# Mutating a minibinder against a chagasin domain protein

The target is a proteinase inhibitor I42 chagasin domain-containing protein from unclassified Gammaproteobacteria, possibly just one domain of it.

Target sequence: MMLKKLIQFSTLFFIFSSILFASQTKSAITTKNDLYTERSLNIVVTKAHPEFTLQLKSNPTTGYSWFLREYSRNLIKPLKHSYQKSVGNLIGAPGYELWTFQVNPAGFVVPQHTTIRMIYARPWQGIDNSTQLVFRVTML

Starting binder sequence: MDEKEIKKLAYEEAKKYVKEEDEELVKYLGEKKYFEDPDDGYKAYIFFLPNLPKYTRLYYVIYDAKTKEFFTMLKLENK

Co-folded model of the target and the binder:
């Protein structure tokens, strides 16, 4: 009877240890970035993690690039922009633009949402030949 | 419409995107156009705000000569 109870406790402890290890591994993988793309238009931020980055396909050799069209400047501050070239030797292959934003303290006063409109354009050609993305930013 | 007047209106449009205290820091960089007819096409007026810690803001204020309307786009340029 004593040995059965000891085995049951060991099995339960083993399962808890496995769950903790898996959870820790997933957390380490997902803490790398708050990265969003054309395929992930719903952004969630918290006061503890108020920054997010857009990774948007871009080929500047075409004269097109991403622009910030609309945002709530009392809630969101653009911080950083960079180009990432494509990997490899393929000339003219598209790369990425990285746009980093920070939600201001005012964004966390109450749970709320706002939008960011990005446009892929040549400004002197207007918006007729542009691609637009609207990101919904939920602030918790 | 007079180009000087249009440029003044473009500056007013750009100022909507900055804090009131920073409006005097907005500098006109130049313009770019893609039309031969002053009543047709697009003209981009480019402004910047040089005093940002990590980046320069470029405000592209686009005038549509047909509709006589403005729209604004922001670009960041890393320091």
């Amino acid at each position: 009877m004593m040995l059965k109870k000891l085995i049951q406790f060991s099995t339960l402890f083993f399962i808890f240890s496995s769950i903790l290890f898996a959870s820790q591994t997933k957390s380490a993988i997902t803490t790398k970035n708050d990265l969003y793309t054309e395929r992930s238009l719903n952004i969630v931020v918290t006061k503890a993690h108020p920054e997010f980055t857009l990774q948007l396909k871009s080929n500047p050799t075409t004269g097109y690039s991403w622009f910030l069209r609309e945002y709530s400047r009392n809630l969101i501050k653009p911080l950083k922009h960079s180009y990432q070239k494509s990997v490899g030797n393929l000339i003219g292959a598209p790369g990425y633009e990285l746009w980093t934003f920070q939600v201001n303290p005012a964004g966390f006063v109450v749970p709320q949402h706002t939008t960011i409109r990005m446009i892929y354009a040549r400004p002197w050609q207007g918006i007729d030949n542009s691609t637009q993305l609207v990101f919904r930013v939920t602030m918790l | 419409m007079d180009e000087k007047e249009i440029k003044k209106l473009a500056y007013e449009e750009a100022k909507k995107y900055v804090k009131e205290e920073d409006e005097e820091l907005v500098k006109y960089l130049g313009e770019k156009k893609y039309f031969e007819d002053p009543d047709d096409g697009y003209k981009a007026y480019i402004f910047f705000l040089p005093n940002l810690p990590k980046y320069t803001r470029l405000y592209y204020v686009i005038y549509d000569a047909k509709t006589k309307e403005f729209f604004t786009m922001l670009k960041l340029e890393n320091k």

All structures and binding changes here came from computer predictions, not from measurements.

## The binder's fourth strand and its neighbors

The first design changed the binder's R to I at position 57, L to E at 74 and L to I at 76. It came out far ahead of the starting binder in the prediction and became the running best.

On the binder's strand 4, E74 kept the leucine's backbone hydrogen bonding with the target's L68, while adding a hydrogen bond to Y71 and a salt bridge with R73. An acid suits these polar neighbors and plausibly helped, though no mutation was tested alone. The binder's I76 still lay against the target's P78, H81 and W99, trading contact with K80 for a backbone hydrogen bond to H81, which lost its bond to the binder's K75. Position 57 gave up only a marginal contact.

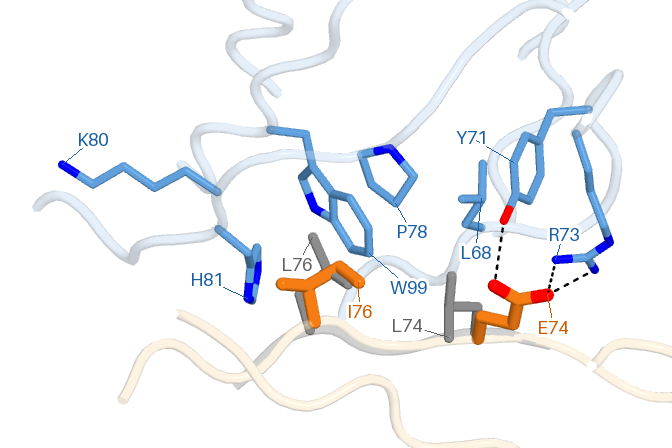
L to I at 76 and L to E at 74 near the target's L68, Y71, R73, P78, H81 and W99, with old side chains gray, new ones orange and target residues blue. These views use one predicted model apiece and draw its polar contacts as dashes; only those that persist from model to model count as bonds in the text.

Next came Y to V at position 17, T to I at 72 and I to V at 76. This design came out level with the running best in the prediction and was not kept. The binder's V17, in helix 1, still met the target's R73 and added a backbone hydrogen bond, while I72 lost the backbone bond to the target's R69. The shorter V76 touched the target's K80 in place of W99. These exchanges may have been minor, or may have canceled out.

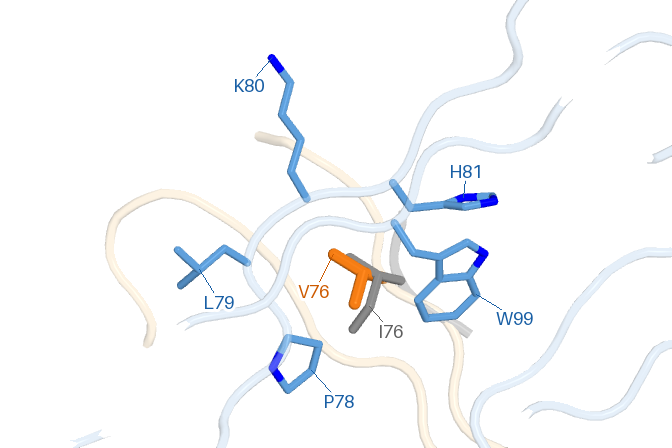
I to V at 76 beside the target's P78, K80, H81 and W99.

Changing Y to W at position 17, Y to K at 34 and F to Y at 71 also finished about even in the prediction, leaving the running best in place. The binder's W17 only grazed the target's R73, and K34 kept contact with the target's W124 but brought a positive charge near R122. The binder's Y71 left the target's R69, stayed against G126 and I127, and hydrogen-bonded to the I127 backbone, perhaps offsetting those drawbacks.

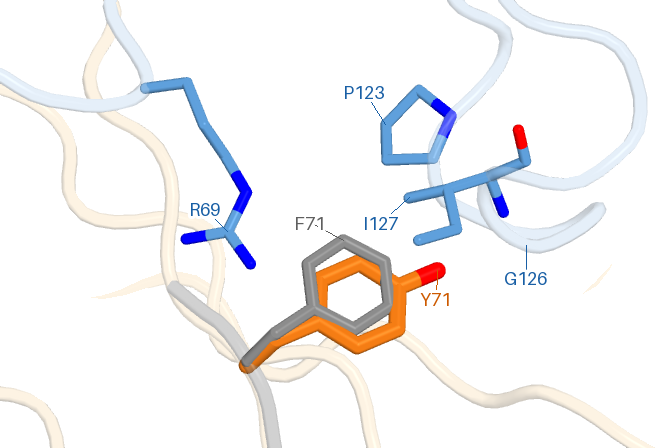
F to Y at 71 with the target's R69, P123, G126 and I127.

## The target's W124 loop and the surface around F67

A design with Y to M at position 42, F to L at 71 and N to R at 78 fell far behind in the prediction. The binder's Y42, on strand 2, had covered the target's W124, Q125 and G126, whereas methionine reached only W124. The binder's L71 lost the target's R69, and R78 lost the asparagine's hold on the target's K80 and H81 backbone. The binder also shifted, detaching its K32 and Y55, which suggests that support had weakened at both ends of the interface.

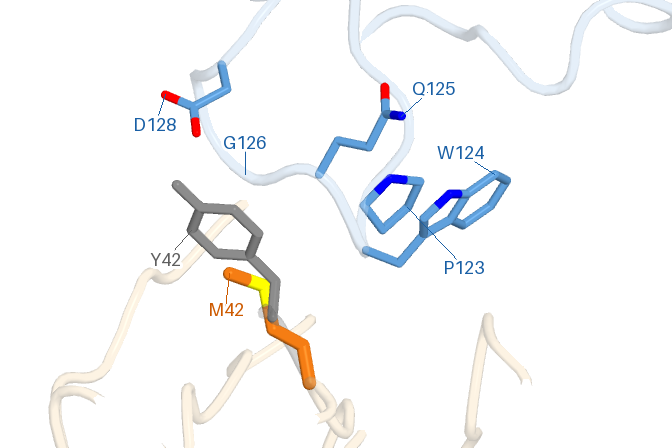
Y to M at 42 beside the target's P123, W124, Q125 and G126.

With K to R at position 32, M to I at 73 and E to I at 74, the binder again came out far behind in the prediction. Its M73 had nestled among the target's F67, R69, I119 and P123, and its E74 had bonded to the target's L68, Y71 and R73. Neither isoleucine held any contact. The binder settled elsewhere, with its R32 moving from the target's W124 to W66, F67, H81, E97 and W99. Those contacts apparently could not replace the center of strand 4.

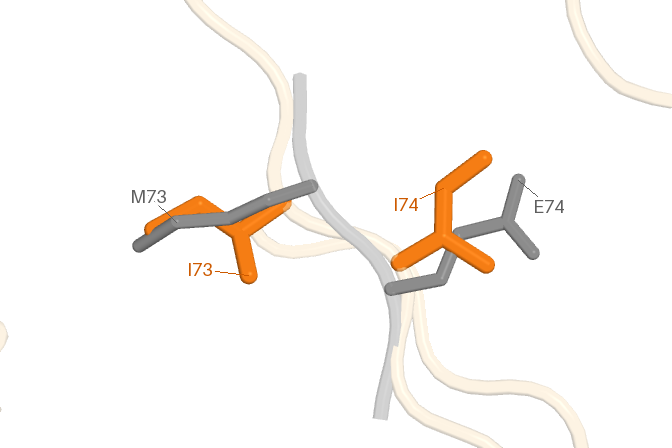
M to I at 73 and E to I at 74, with the old binder laid onto the new pose and no target residue close enough to draw.

The next design carried Y to V at position 55, F to L at 71 and K to E at 75. It ended far behind in the prediction, with no reliable placement on the target, so only the old contacts offer clues. The binder's K75 had hydrogen-bonded to the target's S65 and W66 backbone, lain against F67, H81 and W99, and formed a salt bridge with E97. Glutamate there would probably repel E97. Valine also lacks the reach and hydroxyl of the binder's Y55, which had bonded to the target's P78 backbone, and L71 removed another ring.

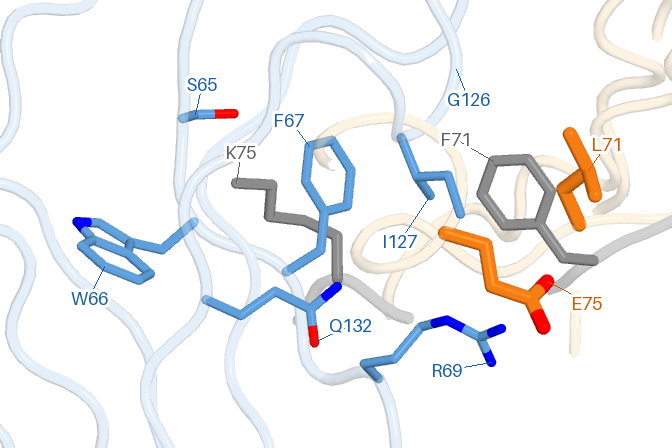
K to E at 75 and F to L at 71, laid onto the earlier design's pose near the target's S65, W66, F67, R69, G126 and I127.

Combining E to Y at position 74, K to E at 75 and N to D at 78 left the design far behind in the prediction too. Its position on the target was uncertain. The mutations removed the binder's charged partners for the target's R73 and E97, along with the amide that had met the H81 backbone. The repeated reversal at 75 is a reasonable suspect, although it never appeared alone.

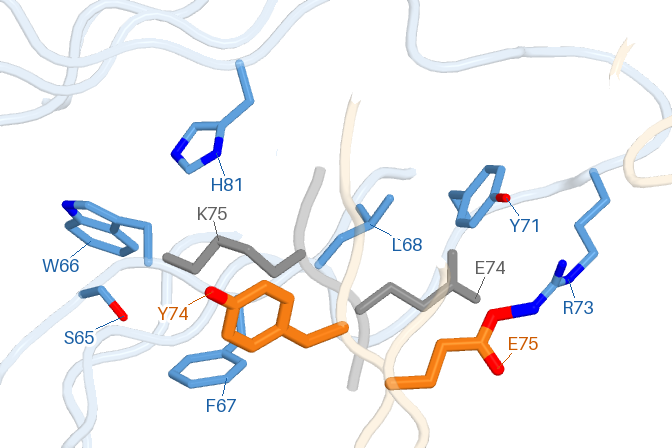
E to Y at 74 and K to E at 75 with the target's S65, W66, F67, L68, Y71, R73 and H81.

K to W at position 32, M to W at 73 and N to R at 78 together came out far behind in the prediction. Again no dependable arrangement emerged. A rigid indole may be too large for the space that the binder's M73 had filled between the target's F67, I119 and P123, but the residues that had met the target's W124 and H81 changed as well.

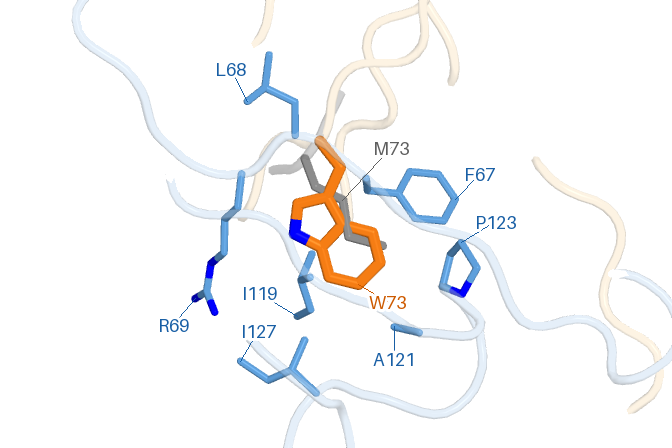
M to W at 73 among the target's F67, R69, I119 and P123.

## The target's strand from P78 to H81

Another design introduced Y to D at position 17, Y to F at 55 and N to T at 78, and it landed far behind in the prediction. The binder's D17 gained a salt bridge with the target's R73, and T78 bonded to both the backbone and side chain of the target's H81. However, the binder's F55, lacking a hydroxyl, lost the target's P78 and L79, and its I76 lost the backbone bond to H81. The new polar contacts seem not to have covered these losses.

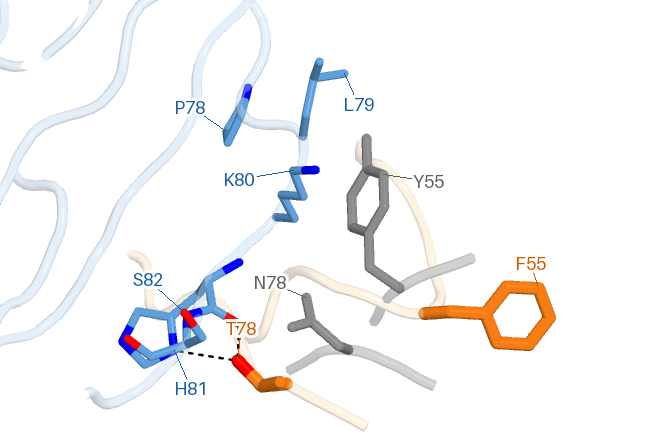
N to T at 78 and Y to F at 55 along the target's P78 to S82.

The mutations Y to W at position 34, E to D at 74 and I to F at 76 put the next design behind in the prediction. The binder's W34 no longer met the target's W124 or Q125. Its D74 kept the bonds to the target's L68 and R73 but lost Y71, perhaps because aspartate is one carbon shorter. Its F76 stayed against the target's P78 and W99 and reached L68, but no longer rested on H81, although the backbone bond survived.

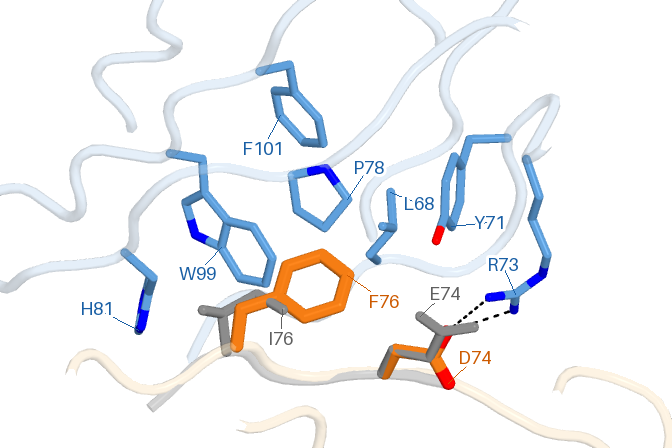
I to F at 76 and E to D at 74 near the target's L68, Y71, R73, P78, H81 and W99.

The prediction also placed K to L at position 32, A to G at 44 and Y to W at 55 behind the running best. The binder's L32 lost the target's W124, which the binder's F35 now touched. Its W55 lay against the target's L79 and K80 and bonded to the backbone of L79 instead of P78, possibly a poorer fit. Position 44 made no lasting contact either way, though glycine can destabilize a strand.

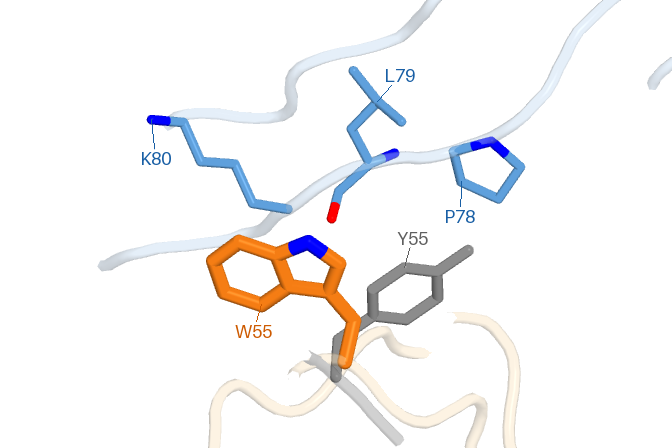
Y to W at 55 beside the target's P78, L79 and K80.

## The binder's loops and the region around the target's P123

A design with E to Y at position 36, L to N at 52 and T to V at 72 came out ahead in the prediction and became the running best. The binder's loop positions 36 and 52 stayed clear of the target before and after, and V72 kept the threonine's backbone hydrogen bond to the target's R69. These contacts do not explain the gain.

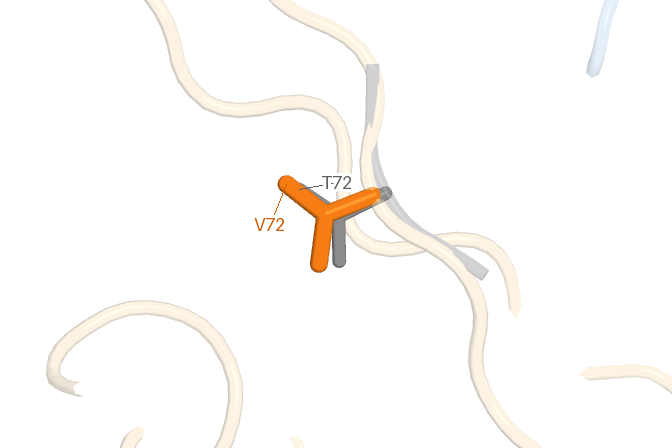
T to V at 72, with no target residue close enough to draw.

Built on that binder, F to L at position 35, Y to M at 42 and I to V at 62 came out behind in the prediction. Once more the binder's M42 met the target's W124 but missed Q125 and G126. Its V62, on strand 3, still touched the target's P123, and position 35 had no persistent contact either way. Losing the broad tyrosine ring is the most visible explanation.

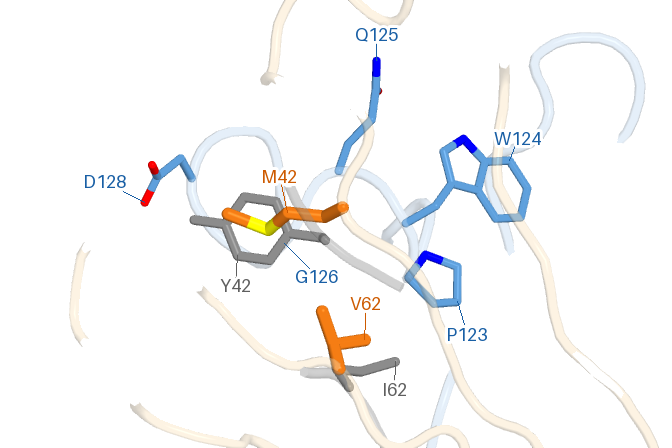
Y to M at 42 and I to V at 62 by the target's P123, W124, Q125 and G126.

A to R at position 44, M to F at 73 and K to H at 75 sent the design far behind in the prediction. The binder's H75 still lay against the target's F67, H81 and W99, but lost lysine's bonds to S65, W66 and E97. Histidine is shorter and mostly uncharged, which probably mattered. The binder's F73 left the target's P123 and reached R69, G126 and I127. Its R44 bonded to the target's W124 backbone, while its Y42 lost W124 and its I76 lost the backbone bond to the target's H81.

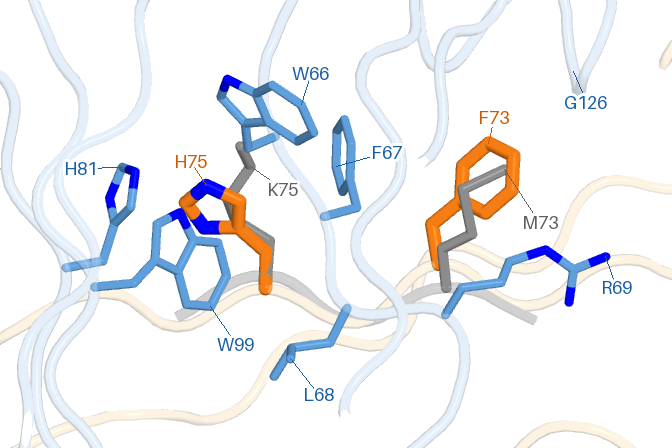
M to F at 73 and K to H at 75 with the target's W66, F67, R69, H81, W99 and G126.

The following design, with Y to S at position 42, I to A at 62 and E to Q at 74, finished behind in the prediction. The binder's small S42 lost the target's loop entirely, and A62 touched the target's W124 in place of P123. Neutral Q74 kept the backbone pairing with the target's L68 but lost Y71 and R73. The binder's D37 gained a bond to the target's W124, but its Y17 left R73 and its D64 approached the target's like-charged D128. Both lost packing and poorer charge matching may have contributed.

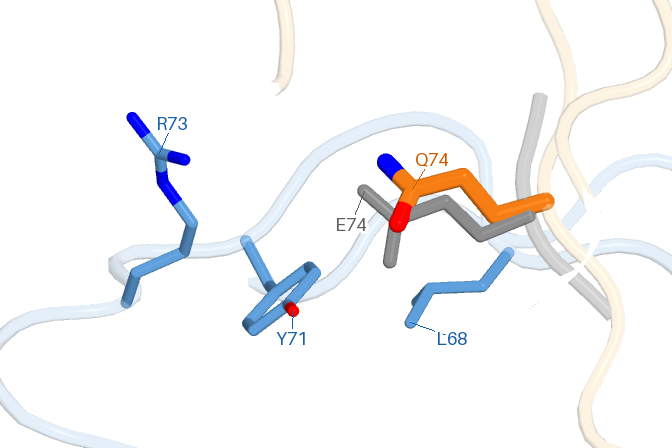
E to Q at 74 with the target's L68, Y71 and R73.

Replacing Y with D at position 17, Y with F at 60 and F with R at 71 came out far behind in the prediction. The old binder residues had met the target's R73, F67, and R69 with I127, respectively. The binder moved, and none of the replacements held a contact. Arginine at 71 might have been repelled by the target's R69, though the shift obscures the cause.

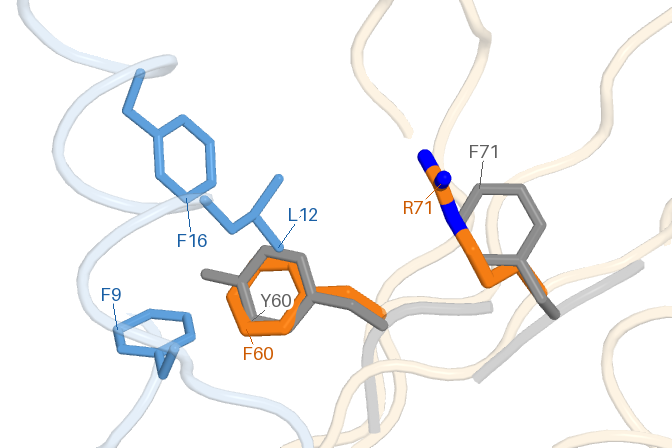
F to R at 71 and Y to F at 60, with the old binder laid onto the new pose near the target's F9, L12 and F16.

When K to W at position 32 was joined by Y to F at 34 and V to Y at 72, the design dropped far behind in the prediction. The binder's W32 added the target's P123 to its W124 contact, while F34 lost Q125 and only brushed W124. The binder's Y72 kept its backbone bond to the target's R69 and added a hydrogen bond to R73. These local changes hardly explain so large a drop, but the binder also shifted, perhaps to accommodate the added bulk.

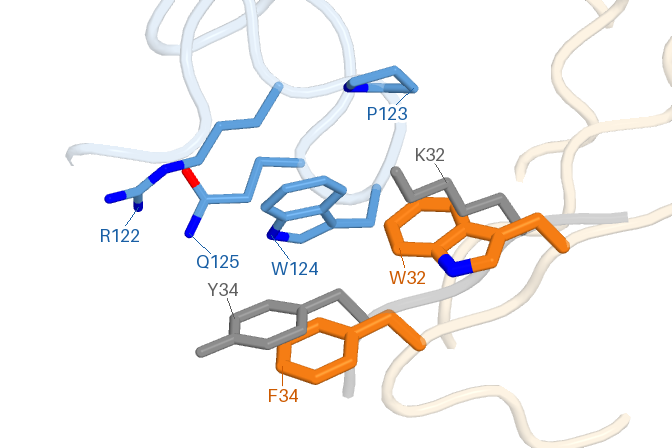
K to W at 32 and Y to F at 34 beside the target's R122, P123, W124 and Q125.

A design with P to I at position 38, D to N at 39 and M to L at 73 came out ahead in the prediction and was carried forward. The binder's L73 kept the methionine's contacts with the target's F67, I119 and P123 and also met R69, although its Y34 lost the target's W124. Leucine is similar in size to methionine but less flexible, and may fit this largely hydrophobic patch more snugly. The two loop positions stayed off the target, yet could have helped indirectly.

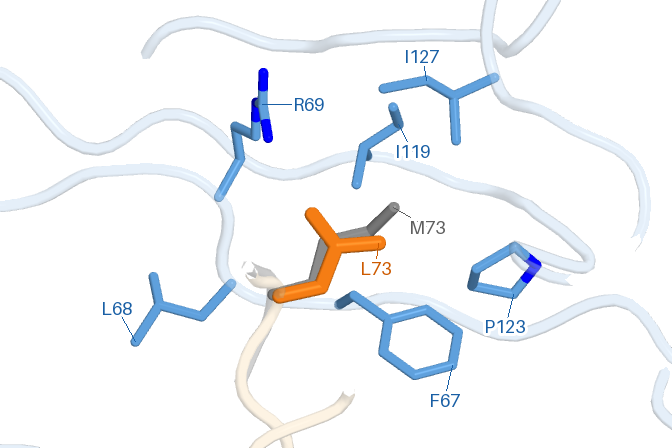
M to L at 73 among the target's F67, R69, I119 and P123.

## What the target wants from a binder

That last design was the best overall, far ahead of the start in the prediction and with a confidently modelled interface. It carried Y36, I38, N39, N52, I57, V72, L73, E74 and I76 as mutations.

Final binder sequence: MDEKEIKKLAYEEAKKYVKEEDEELVKYLGEKKYFYDINDGYKAYIFFLPNNPKYTILYYVIYDAKTKEFFVLEKIENK

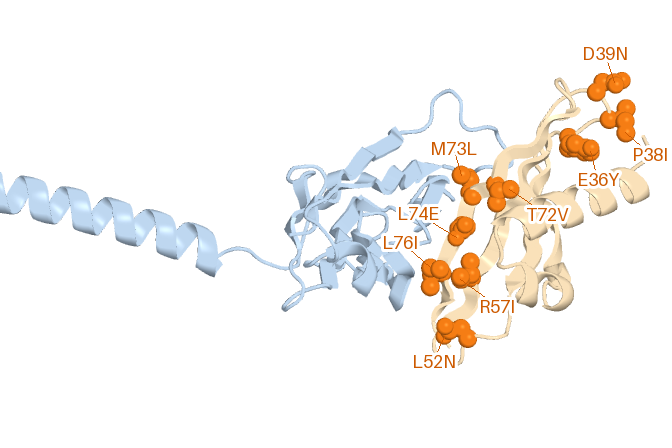
The final complex, with the target pale blue, the binder pale orange and side chains that differ from the start as orange spheres.

Because mutations came in groups, each preference is an inference. The predictions favor an interface carried by the binder's strand 4, paired through its backbone with the target's L68. They favor a medium-sized hydrophobic residue such as leucine at binder position 73, against the target's F67, I119 and P123, then glutamate at 74 for the target's Y71 and R73, and lysine at 75 for its S65, W66 and E97. Isoleucine or valine at 76 and asparagine at 78 suit the stretch around the target's H81.

On the flanks, the predictions favor tyrosine at binder position 42 across the target's W124 loop, tyrosine at 55 for the target's P78 backbone, and phenylalanine or tyrosine at 71 against its I127. They weigh against large rings at binder positions 72 and 73, removing or reversing the charges at 74 and 75, and replacing the tyrosines at 42 and 55, even when a design gains new contacts elsewhere.